Editing a minibinder against a DUF2383 domain-containing protein

The target is a DUF2383 domain-containing protein from Rhizorhabdus.

Target sequence: MSQRVHASIAALVETVMDSVAGYEHIASHTHGFGWYSYCEMHALERQRLATALRRAIEAHGGHAELHGTLLGSAHRLFLDLKAALLNGEQSAVDELLRGERFLADHIRKAHRDAGTLPPDIEDIIATLYRNVQSSIGELAALRKRIERGQHPSPGHP

Starting binder sequence: MSALERAKAFIRAIAADLPPPLKKEARDLIKDLEEEFASGNGDPMDARFQIIVFLTGVKEYRARQ

This is the structural model for those sequences.
């Protein structure tokens, strides 16, 4: 029986829902950043993927819990996001990047630990990973634009 | 040909008719696979996963044409 396979993949559902909560939090606070549509789109996409992954796991006899904005909270990725938003746009982008990079690593590790997966589960996980990598690239580009818009402090090496 | 060389040839063949962003993604994937296997950190299951991720992007592009 492959309960370890499902457990590794089931834990991803909760981690993805932490990502949803992070993007939803920024979306509700982004009038000053101009990213509202970006954050809402990612929250919706991640929630769809987490739900699809949970359903596929259950169709194969496993169990996964959704935790997030509707049922409770598991804020492991973005515990500092509220504080980061108070410190400005760059701080919020840095916190998102940190969480997204963690999520990407977590997906690769979960896939390695699970071994061979049913094709429907593997397709969902590949789509999720691609979505996470796209967001990392977009946030990194945004981070660079913010840096170019700031002058170095006098006397800094 | 080694499994790594077959994977690289496959990725290049798929990328030949793709737009520049996906061609760059293919080149980056090949470079990453080369570096991971050369350093002894290559994992065939993870490499297969990375190729599936690339193919997912190709499928999405083709569906929009």
């Amino acid at each position: 029986m492959s309960q370890r396979v499902h457990a590794s993949i089931a834990a991803l559902v909760e981690t993805v829902m932490d990502s949803v909560a992070g993007y939803e939090h920024i979306a509700s606070h982004t009038h000053g950043f101009g990213w509202y549509s970006y954050c809402e789109m990612h929250a919706l996409e991640r929630q769809r993927l987490a739900t699809a992954l949970r359903r596929a796991i259950e169709a194969h006899g496993g169990h996964a819990e959704l935790h997030g904005t509707l049922l409770g909270s598991a804020h492991r990725l973005f515990l500092d996001l509220k504080a980061a938003l108070l410190n400005g746009e760059q701080s919020a982008v840095d916190e998102l990047l940190r969480g997204e990079r963690f999520l990407a690593d977590h997906i690769r590790k979960a896939h390695r630990d699970a071994g061979t997966l049913p094709p429907d589960i593997e397709d969902i996980i590949a789509t999720l990973y691609r979505n996470v990598q796209s967001s990392i690239g977009e946030l990194a580009a945004l981070r660079k634009r913010i840096e170019r818009g700031q002058h170095p402090s006098p006397g800094h090496p | 040909m080694s499994a790594l060389e077959r994977a690289k040839a496959f990725i290049r063949a798929i990328a030949a008719d793709l737009p520049p962003p996906l061609k760059k993604e293919a080149r980056d994937l090949i470079k990453d696979l080369e570096e991971e296997f050369a350093s002894g950190n290559g994992d065939p299951m993870d490499a297969r996963f990375q190729i599936i991720v690339f193919l997912t992007g190709v499928k999405e592009y083709r569906a929009r044409q």

All structures and effects on binding described here are predicted by computation, not measured.

Mutant 1 makes the edits F49→Y and E60→D in the binder's third helix. F49 rests against the target's I107, H111, I125, A126 and Y129, and E60 forms a salt bridge with target R130. How does it compare with the starting design?

Result: It is predicted to impair binding greatly, and no reliable complex emerges. Burying tyrosine's hydroxyl in a largely nonpolar patch may be costly, but either edit could be responsible. The starting design remains the best design so far.

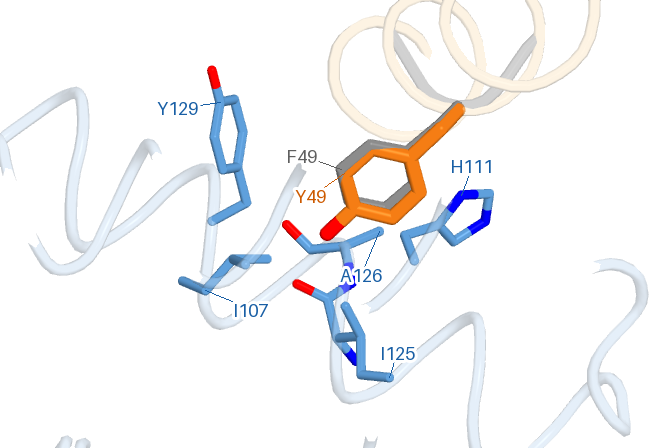
F49→Y overlaid on the earlier pose near I107, H111, I125, A126 and Y129, with the old side chain gray, the new one orange and target residues blue. These views use one predicted model apiece and draw its polar contacts as dashes; the text goes by what most predictions agree on, which may be fewer bonds.

Mutant 2 makes only E60→D, shortening the acid that pairs with target R130. What happens?

Result: The ranking is about the same, and the edit is not kept. D60 has no lasting contact with the target, so this salt bridge seems dispensable. That points to F49→Y as the problem in mutant 1.

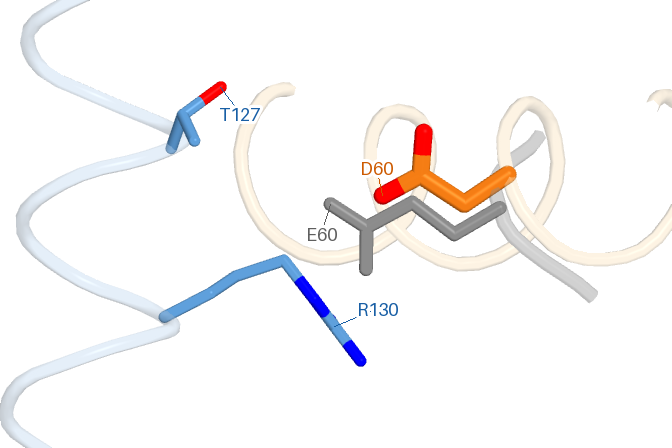
E60→D beside target T127 and R130.

Mutant 3 combines F49→L with V53→R. Binder F49 covers the patch around target I125, while V53 lies against target A126, Y129 and R130, with a backbone hydrogen bond to R130. How does the pair fare?

Result: The calculation strongly disfavors it and cannot place the binder with confidence. Leucine may underfill the ring's space, and arginine brings bulk and positive charge near R130. Their effects cannot be separated.

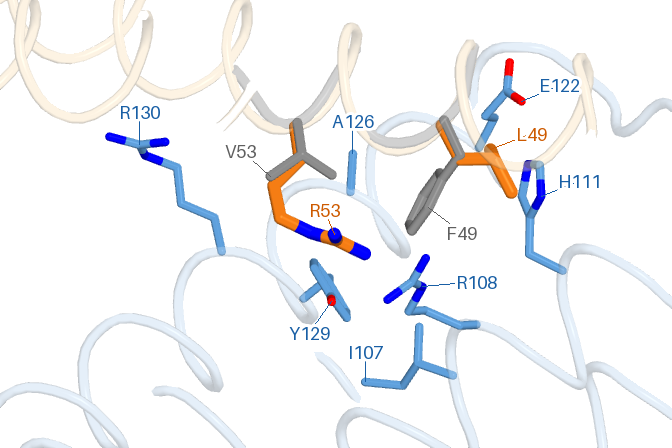
F49→L and V53→R overlaid on the earlier pose, with target residues including H111, A126, Y129 and R130.

Mutant 4 carries D46→F and K59→R, both in the third helix. Binder D46 forms a salt bridge with target R108, and K59 has no stable contact. What is the effect?

Result: The pair is predicted to improve binding, and this becomes the best design so far. F46 lies against target R108, H111 and Y129, while R59 grazes D123. Binder F49 gains contact with E122, although V53 loses its hydrogen bond and T56 its packing against R130. An aromatic ring can stack with arginine and other rings, so F46 is a plausible source of the gain, but it is not tested alone.

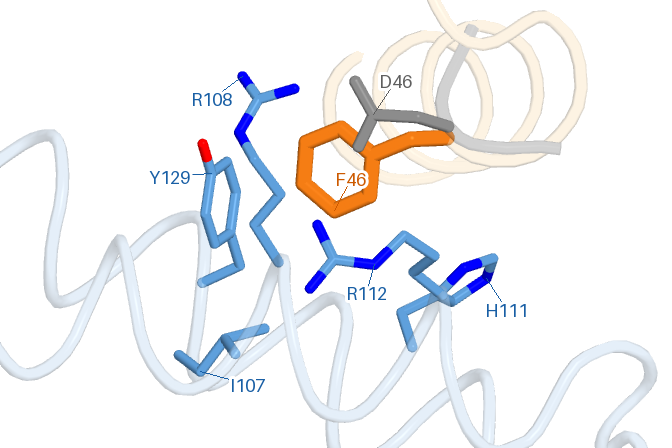
D46→F among target I107, R108, H111, R112 and Y129.

Mutant 5 makes T56→V, replacing a hydroxyl with a methyl group. Binder T56 now only brushes target A126 and T127. Where does it rank?

Result: It ranks far worse, with no dependable binding arrangement. The contacts do not explain such a large response to such a small edit.

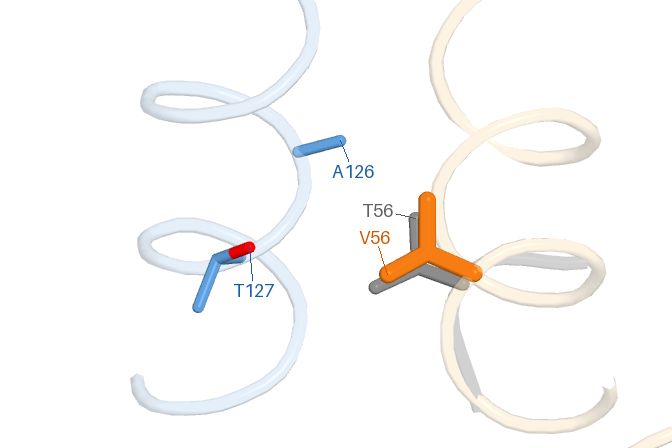
T56→V overlaid on the earlier pose beside target A126 and T127.

Mutant 6 pairs F46→I with R48→M. Binder F46 contacts target R108, H111 and Y129, and R48 forms a salt bridge with target E122. What does the calculation make of it?

Result: Predicted binding is greatly impaired, and the binder's placement is uncertain. Losing the flat ring, the charge pair or both could account for this.

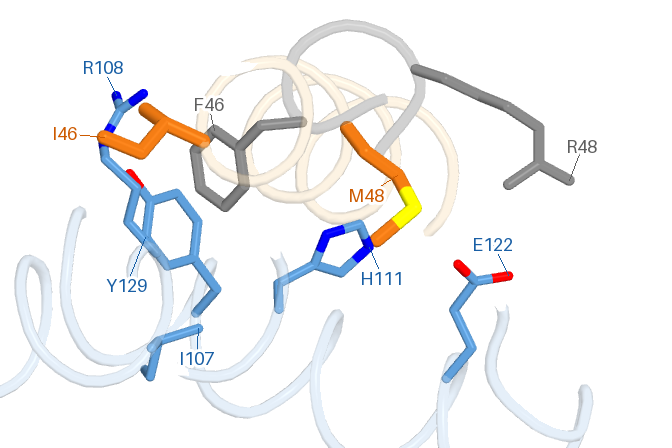
F46→I and R48→M overlaid on the earlier pose near target I107, R108, H111, E122 and Y129.

Mutant 7 introduces L22→K and I52→K. L22, in the binder's second helix, lightly touches target R130, and I52, in the third, lightly touches target E122 and A126. How do lysines fare here?

Result: The mutant ranks worse and is set aside. K52 forms salt bridges with target E122 and D123, but binder R48 loses its own to E122, and K22 sits near the like-charged R130. Competition for E122 and repulsion from R130 may outweigh the new pairs.

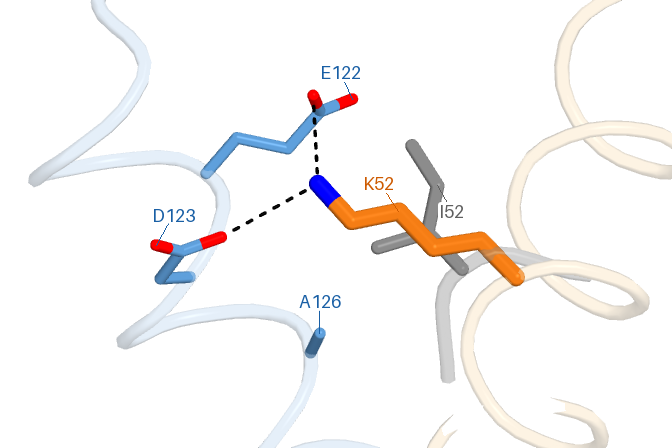
I52→K beside target E122, D123 and A126.

Mutant 8 makes M45→K near the start of the third helix, where the methionine leans on target H111. What follows?

Result: The calculation favors the edit, making this the best design so far. K45 hydrogen-bonds to the backbone of target H111 and G115 and rests against both. A target helix gives way to a loop here, and such helix ends expose carbonyl oxygens that probably suit lysine's positive tip.

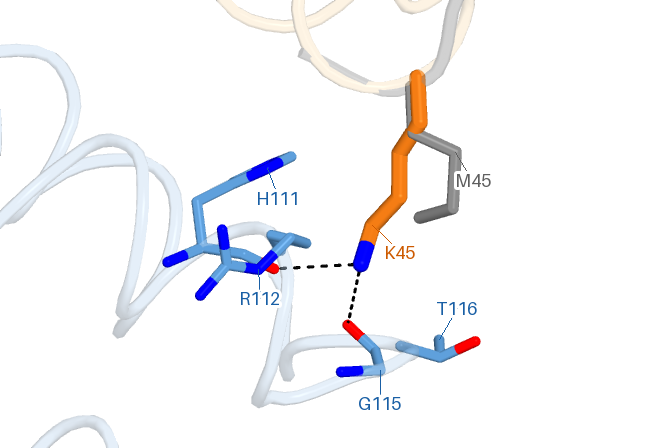
M45→K near target H111, R112, G115 and T116.

Mutant 9 combines E25→F with F46→D. E25, in the binder's second helix, forms a salt bridge with target R130, and F46 sits against target R108, H111 and Y129. How does it compare?

Result: It ranks far worse and yields no trustworthy complex. Both a charge pair and a broad ring contact are removed, and either loss may matter.

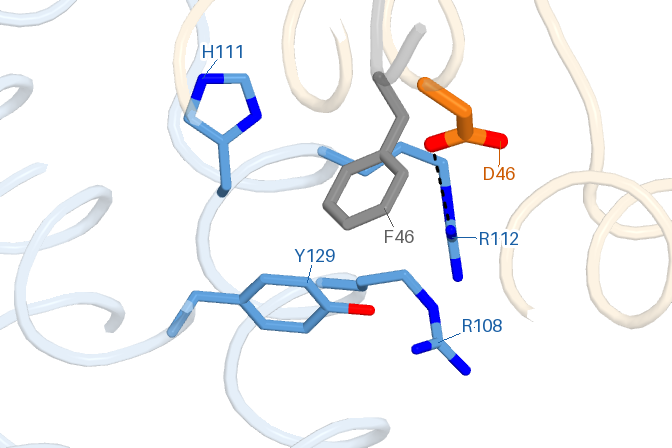
F46→D with target R108, H111, R112 and Y129.

Mutant 10 makes E25→D, keeping the charge of the binder residue paired with target R130 but shortening it. What is the outcome?

Result: The edit is predicted to impair binding. D25 makes only slight contact with R130, suggesting that glutamate's extra reach is needed. The same shortening at binder position 60 makes little difference, so E25 appears to be the more important partner for R130.

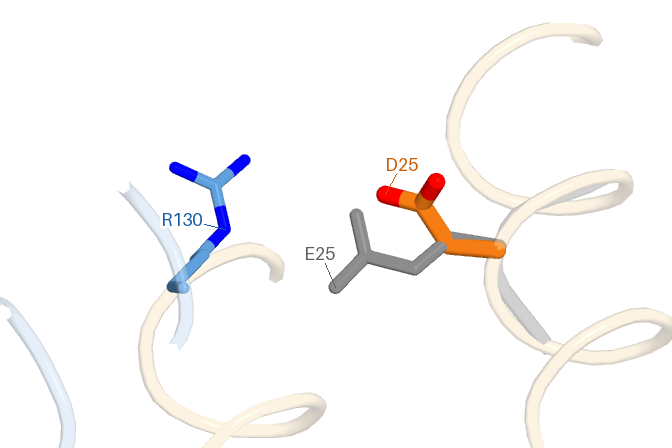
E25→D beside target R130.

Mutant 11 carries E36→Y and K45→E. E36, in the binder's second helix, forms a salt bridge with target R108, and K45 hydrogen-bonds to the backbone of target H111 and G115. How does it rank?

Result: It ranks far worse, and the calculation finds no convincing placement. Glutamate cannot donate hydrogen bonds to carbonyls and would likely be repelled by them, though losing the E36 salt bridge may also contribute.

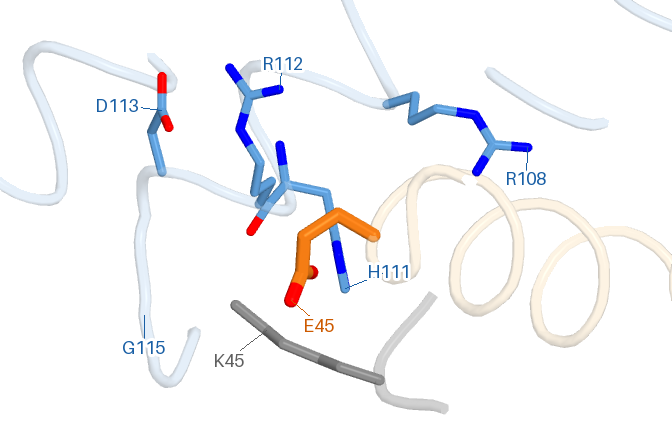
K45→E overlaid on the earlier pose near target R108, H111, R112, D113 and G115.

Mutant 12 makes V53→M, putting a longer nonpolar side chain where the binder's valine meets target A126, Y129 and R130. What happens?

Result: Predicted binding is greatly impaired, with no reliable complex. The space probably fits only a compact residue, which also agrees with the poor showing of mutant 3 and its arginine here.

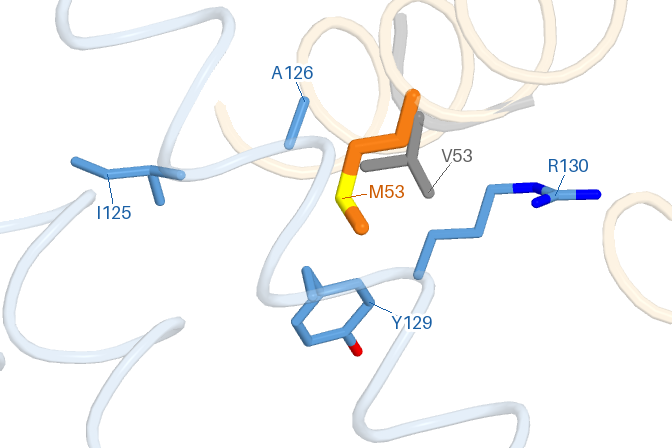
V53→M overlaid on the earlier pose near target I125, A126, Y129 and R130.

Mutant 13 makes F46→K, exchanging the binder ring that contacts target R108, H111 and Y129 for a flexible, charged chain. What is the effect?

Result: The calculation strongly disfavors it, leaving the binder's position unresolved. Lysine likely gives up the ring's stacking while placing a positive charge beside R108. This single edit supports phenylalanine as a good fit here.

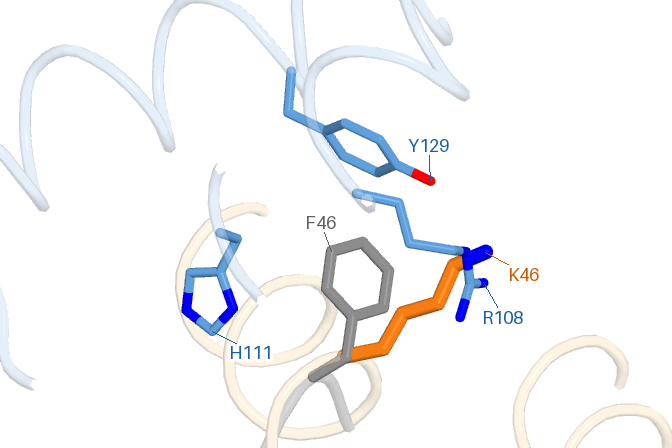
F46→K overlaid on the earlier pose near target R108, H111 and Y129.

Mutant 14 makes T56→V, as mutant 5 does, but in the design that now carries K45. Binder T56 still only skims target A126 and T127. How does it fare?

Result: It is predicted to improve binding and becomes the best design so far. V56 settles against target T127 and R130, binder K45 adds a hydrogen bond to the backbone of R112, and binder R59 forms a salt bridge with D123. Valine may suit the nonpolar parts of T127 and R130. Yet only M45→K separates this mutant from mutant 5, and the contacts do not explain the reversal. The benefit may depend on context or reflect variability in the calculation.

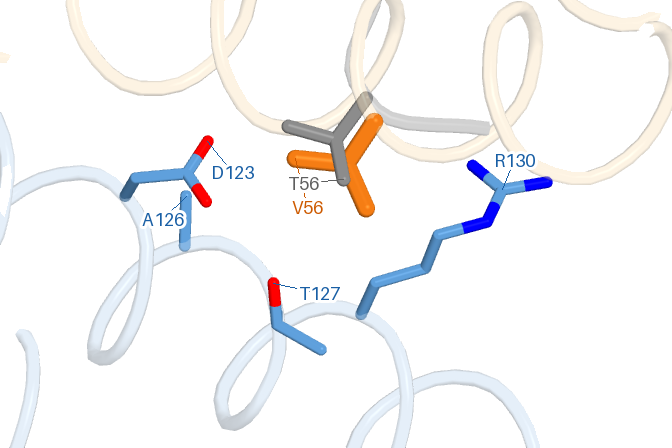
T56→V among target D123, A126, T127 and R130.

Mutant 15 pairs P44→A with I52→L in the third helix. Binder P44 has no lasting target contact, and I52 rests on target E122 and A126. Where does it rank?

Result: It ranks worse. L52 keeps the same partners and A44 gains none, but binder F46 loses contact with Y129 and F49 with E122. Either the altered branching or the loss of proline near the helix's start may shift the rings.

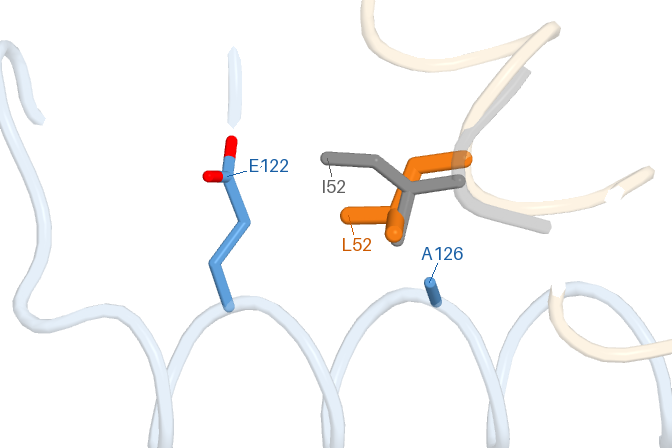
I52→L beside target E122 and A126.

Mutant 16 makes D17→T in the binder's first helix, at a position with no stable target contact. What follows?

Result: Predicted binding is essentially unchanged, and the edit is not kept. T17 also stays clear of the target. Binder F49 loses its contact with E122, apparently at little cost.

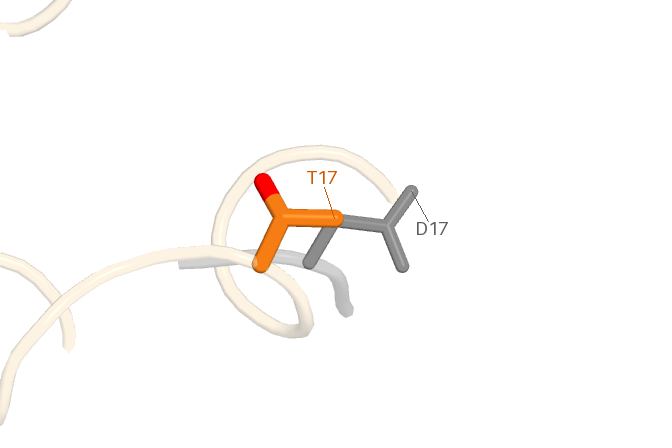
D17→T, with no target residue close enough to draw.

Mutant 17 makes A3→V, also in the first helix, where the alanine has no persistent contact with the target. How does it compare?

Result: It ranks about level with the best design so far, which is retained. V3 makes no contact either, so its added bulk probably goes unnoticed by the target.

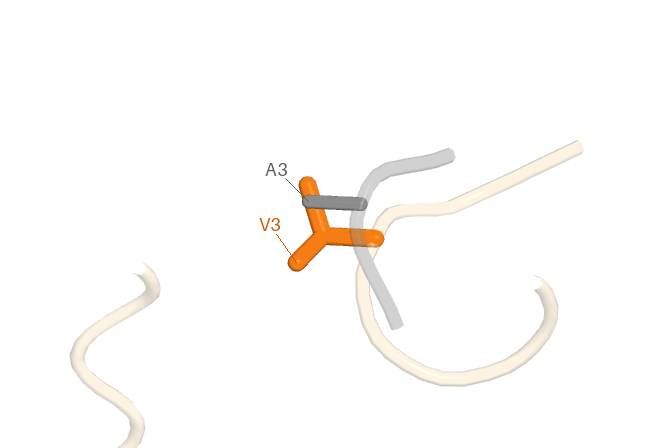
A3→V, with no target residue near enough to show.

Mutant 18 combines F49→L with R59→Y. Binder F49 now contacts target H111, E122, I125, A126 and Y129, and R59 pairs with target D123. What is the outcome?

Result: It is strongly disfavored, with no credible complex. Every mutant that replaces F49 fares badly, suggesting that its ring matters, but each has a second edit, here one that removes a salt bridge.

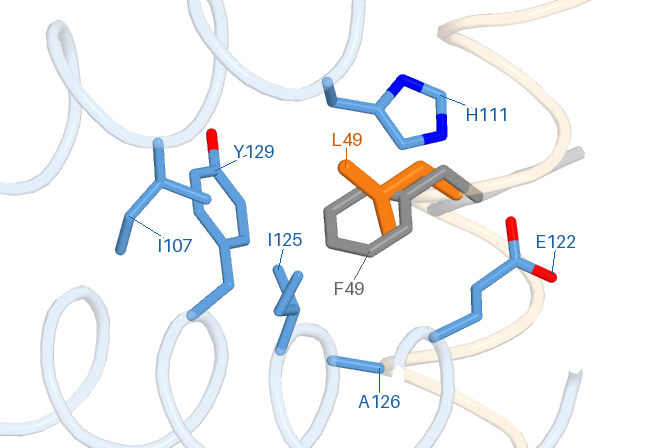
F49→L overlaid on the earlier pose near target I107, H111, E122, I125, A126 and Y129.

Mutant 19 applies E25→F and F46→D, the edits of mutant 9, to the design containing V56. Binder E25 pairs with target R130, and F46 lies against target R108, H111 and Y129. What happens in this setting?

Result: It ranks far worse, although this time a complex is modelled. F25 rests against R130, D46 forms a salt bridge with target R112, and binder D43 also contacts R112, while F49 loses E122. These new contacts apparently cannot replace the original salt bridge and ring.

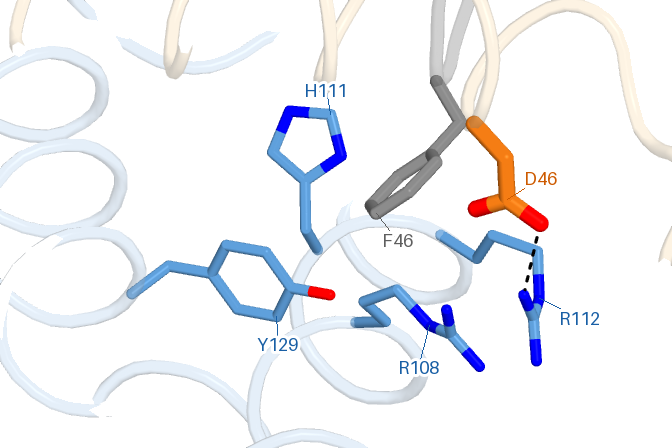
F46→D among target R108, H111, R112 and Y129.

The best design overall is mutant 14, carrying M45→K, D46→F, T56→V and K59→R. It ranks far better than the start, and its interface is predicted with confidence.

Final binder sequence: MSALERAKAFIRAIAADLPPPLKKEARDLIKDLEEEFASGNGDPKFARFQIIVFLVGVREYRARQ

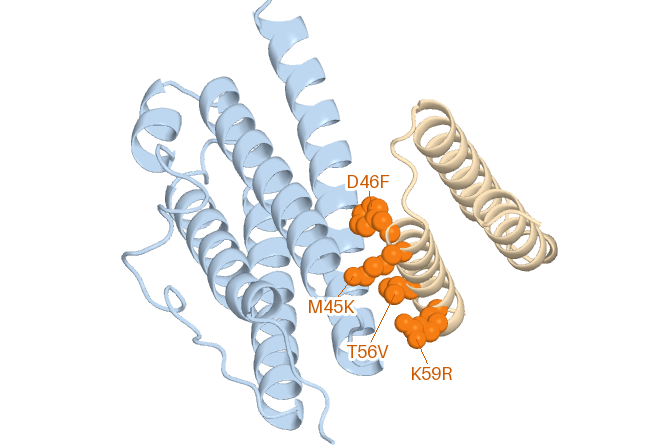
The final complex, with the target pale blue, the binder pale orange and side chains that differ from the start as orange spheres.

The predictions favor a binder helix with a nonpolar center and well-placed charges around it. At the center, they favor phenylalanine at binder position 46, against target R108, H111 and Y129, and at 49, over I125, A126 and Y129. Beside these sit I52 and a compact V53. Valine at 56 is favored only in the design containing K45.

Around the center, the predictions favor lysine at binder position 45 for the target backbone at H111, R112 and G115, and glutamate at 25 to reach R130. Binder R48 and R59 pair with target E122 and D123, though neither is tested alone. The salt bridge from binder E60 seems optional, and the edits at 3 and 17 make little difference.

The predictions suggest avoiding replacement of either phenylalanine, longer side chains at 53, a shorter acid at 25, and positive charge near target R108 or R130. Extra salt bridges do not ensure better predicted binding when they come at the expense of existing contacts.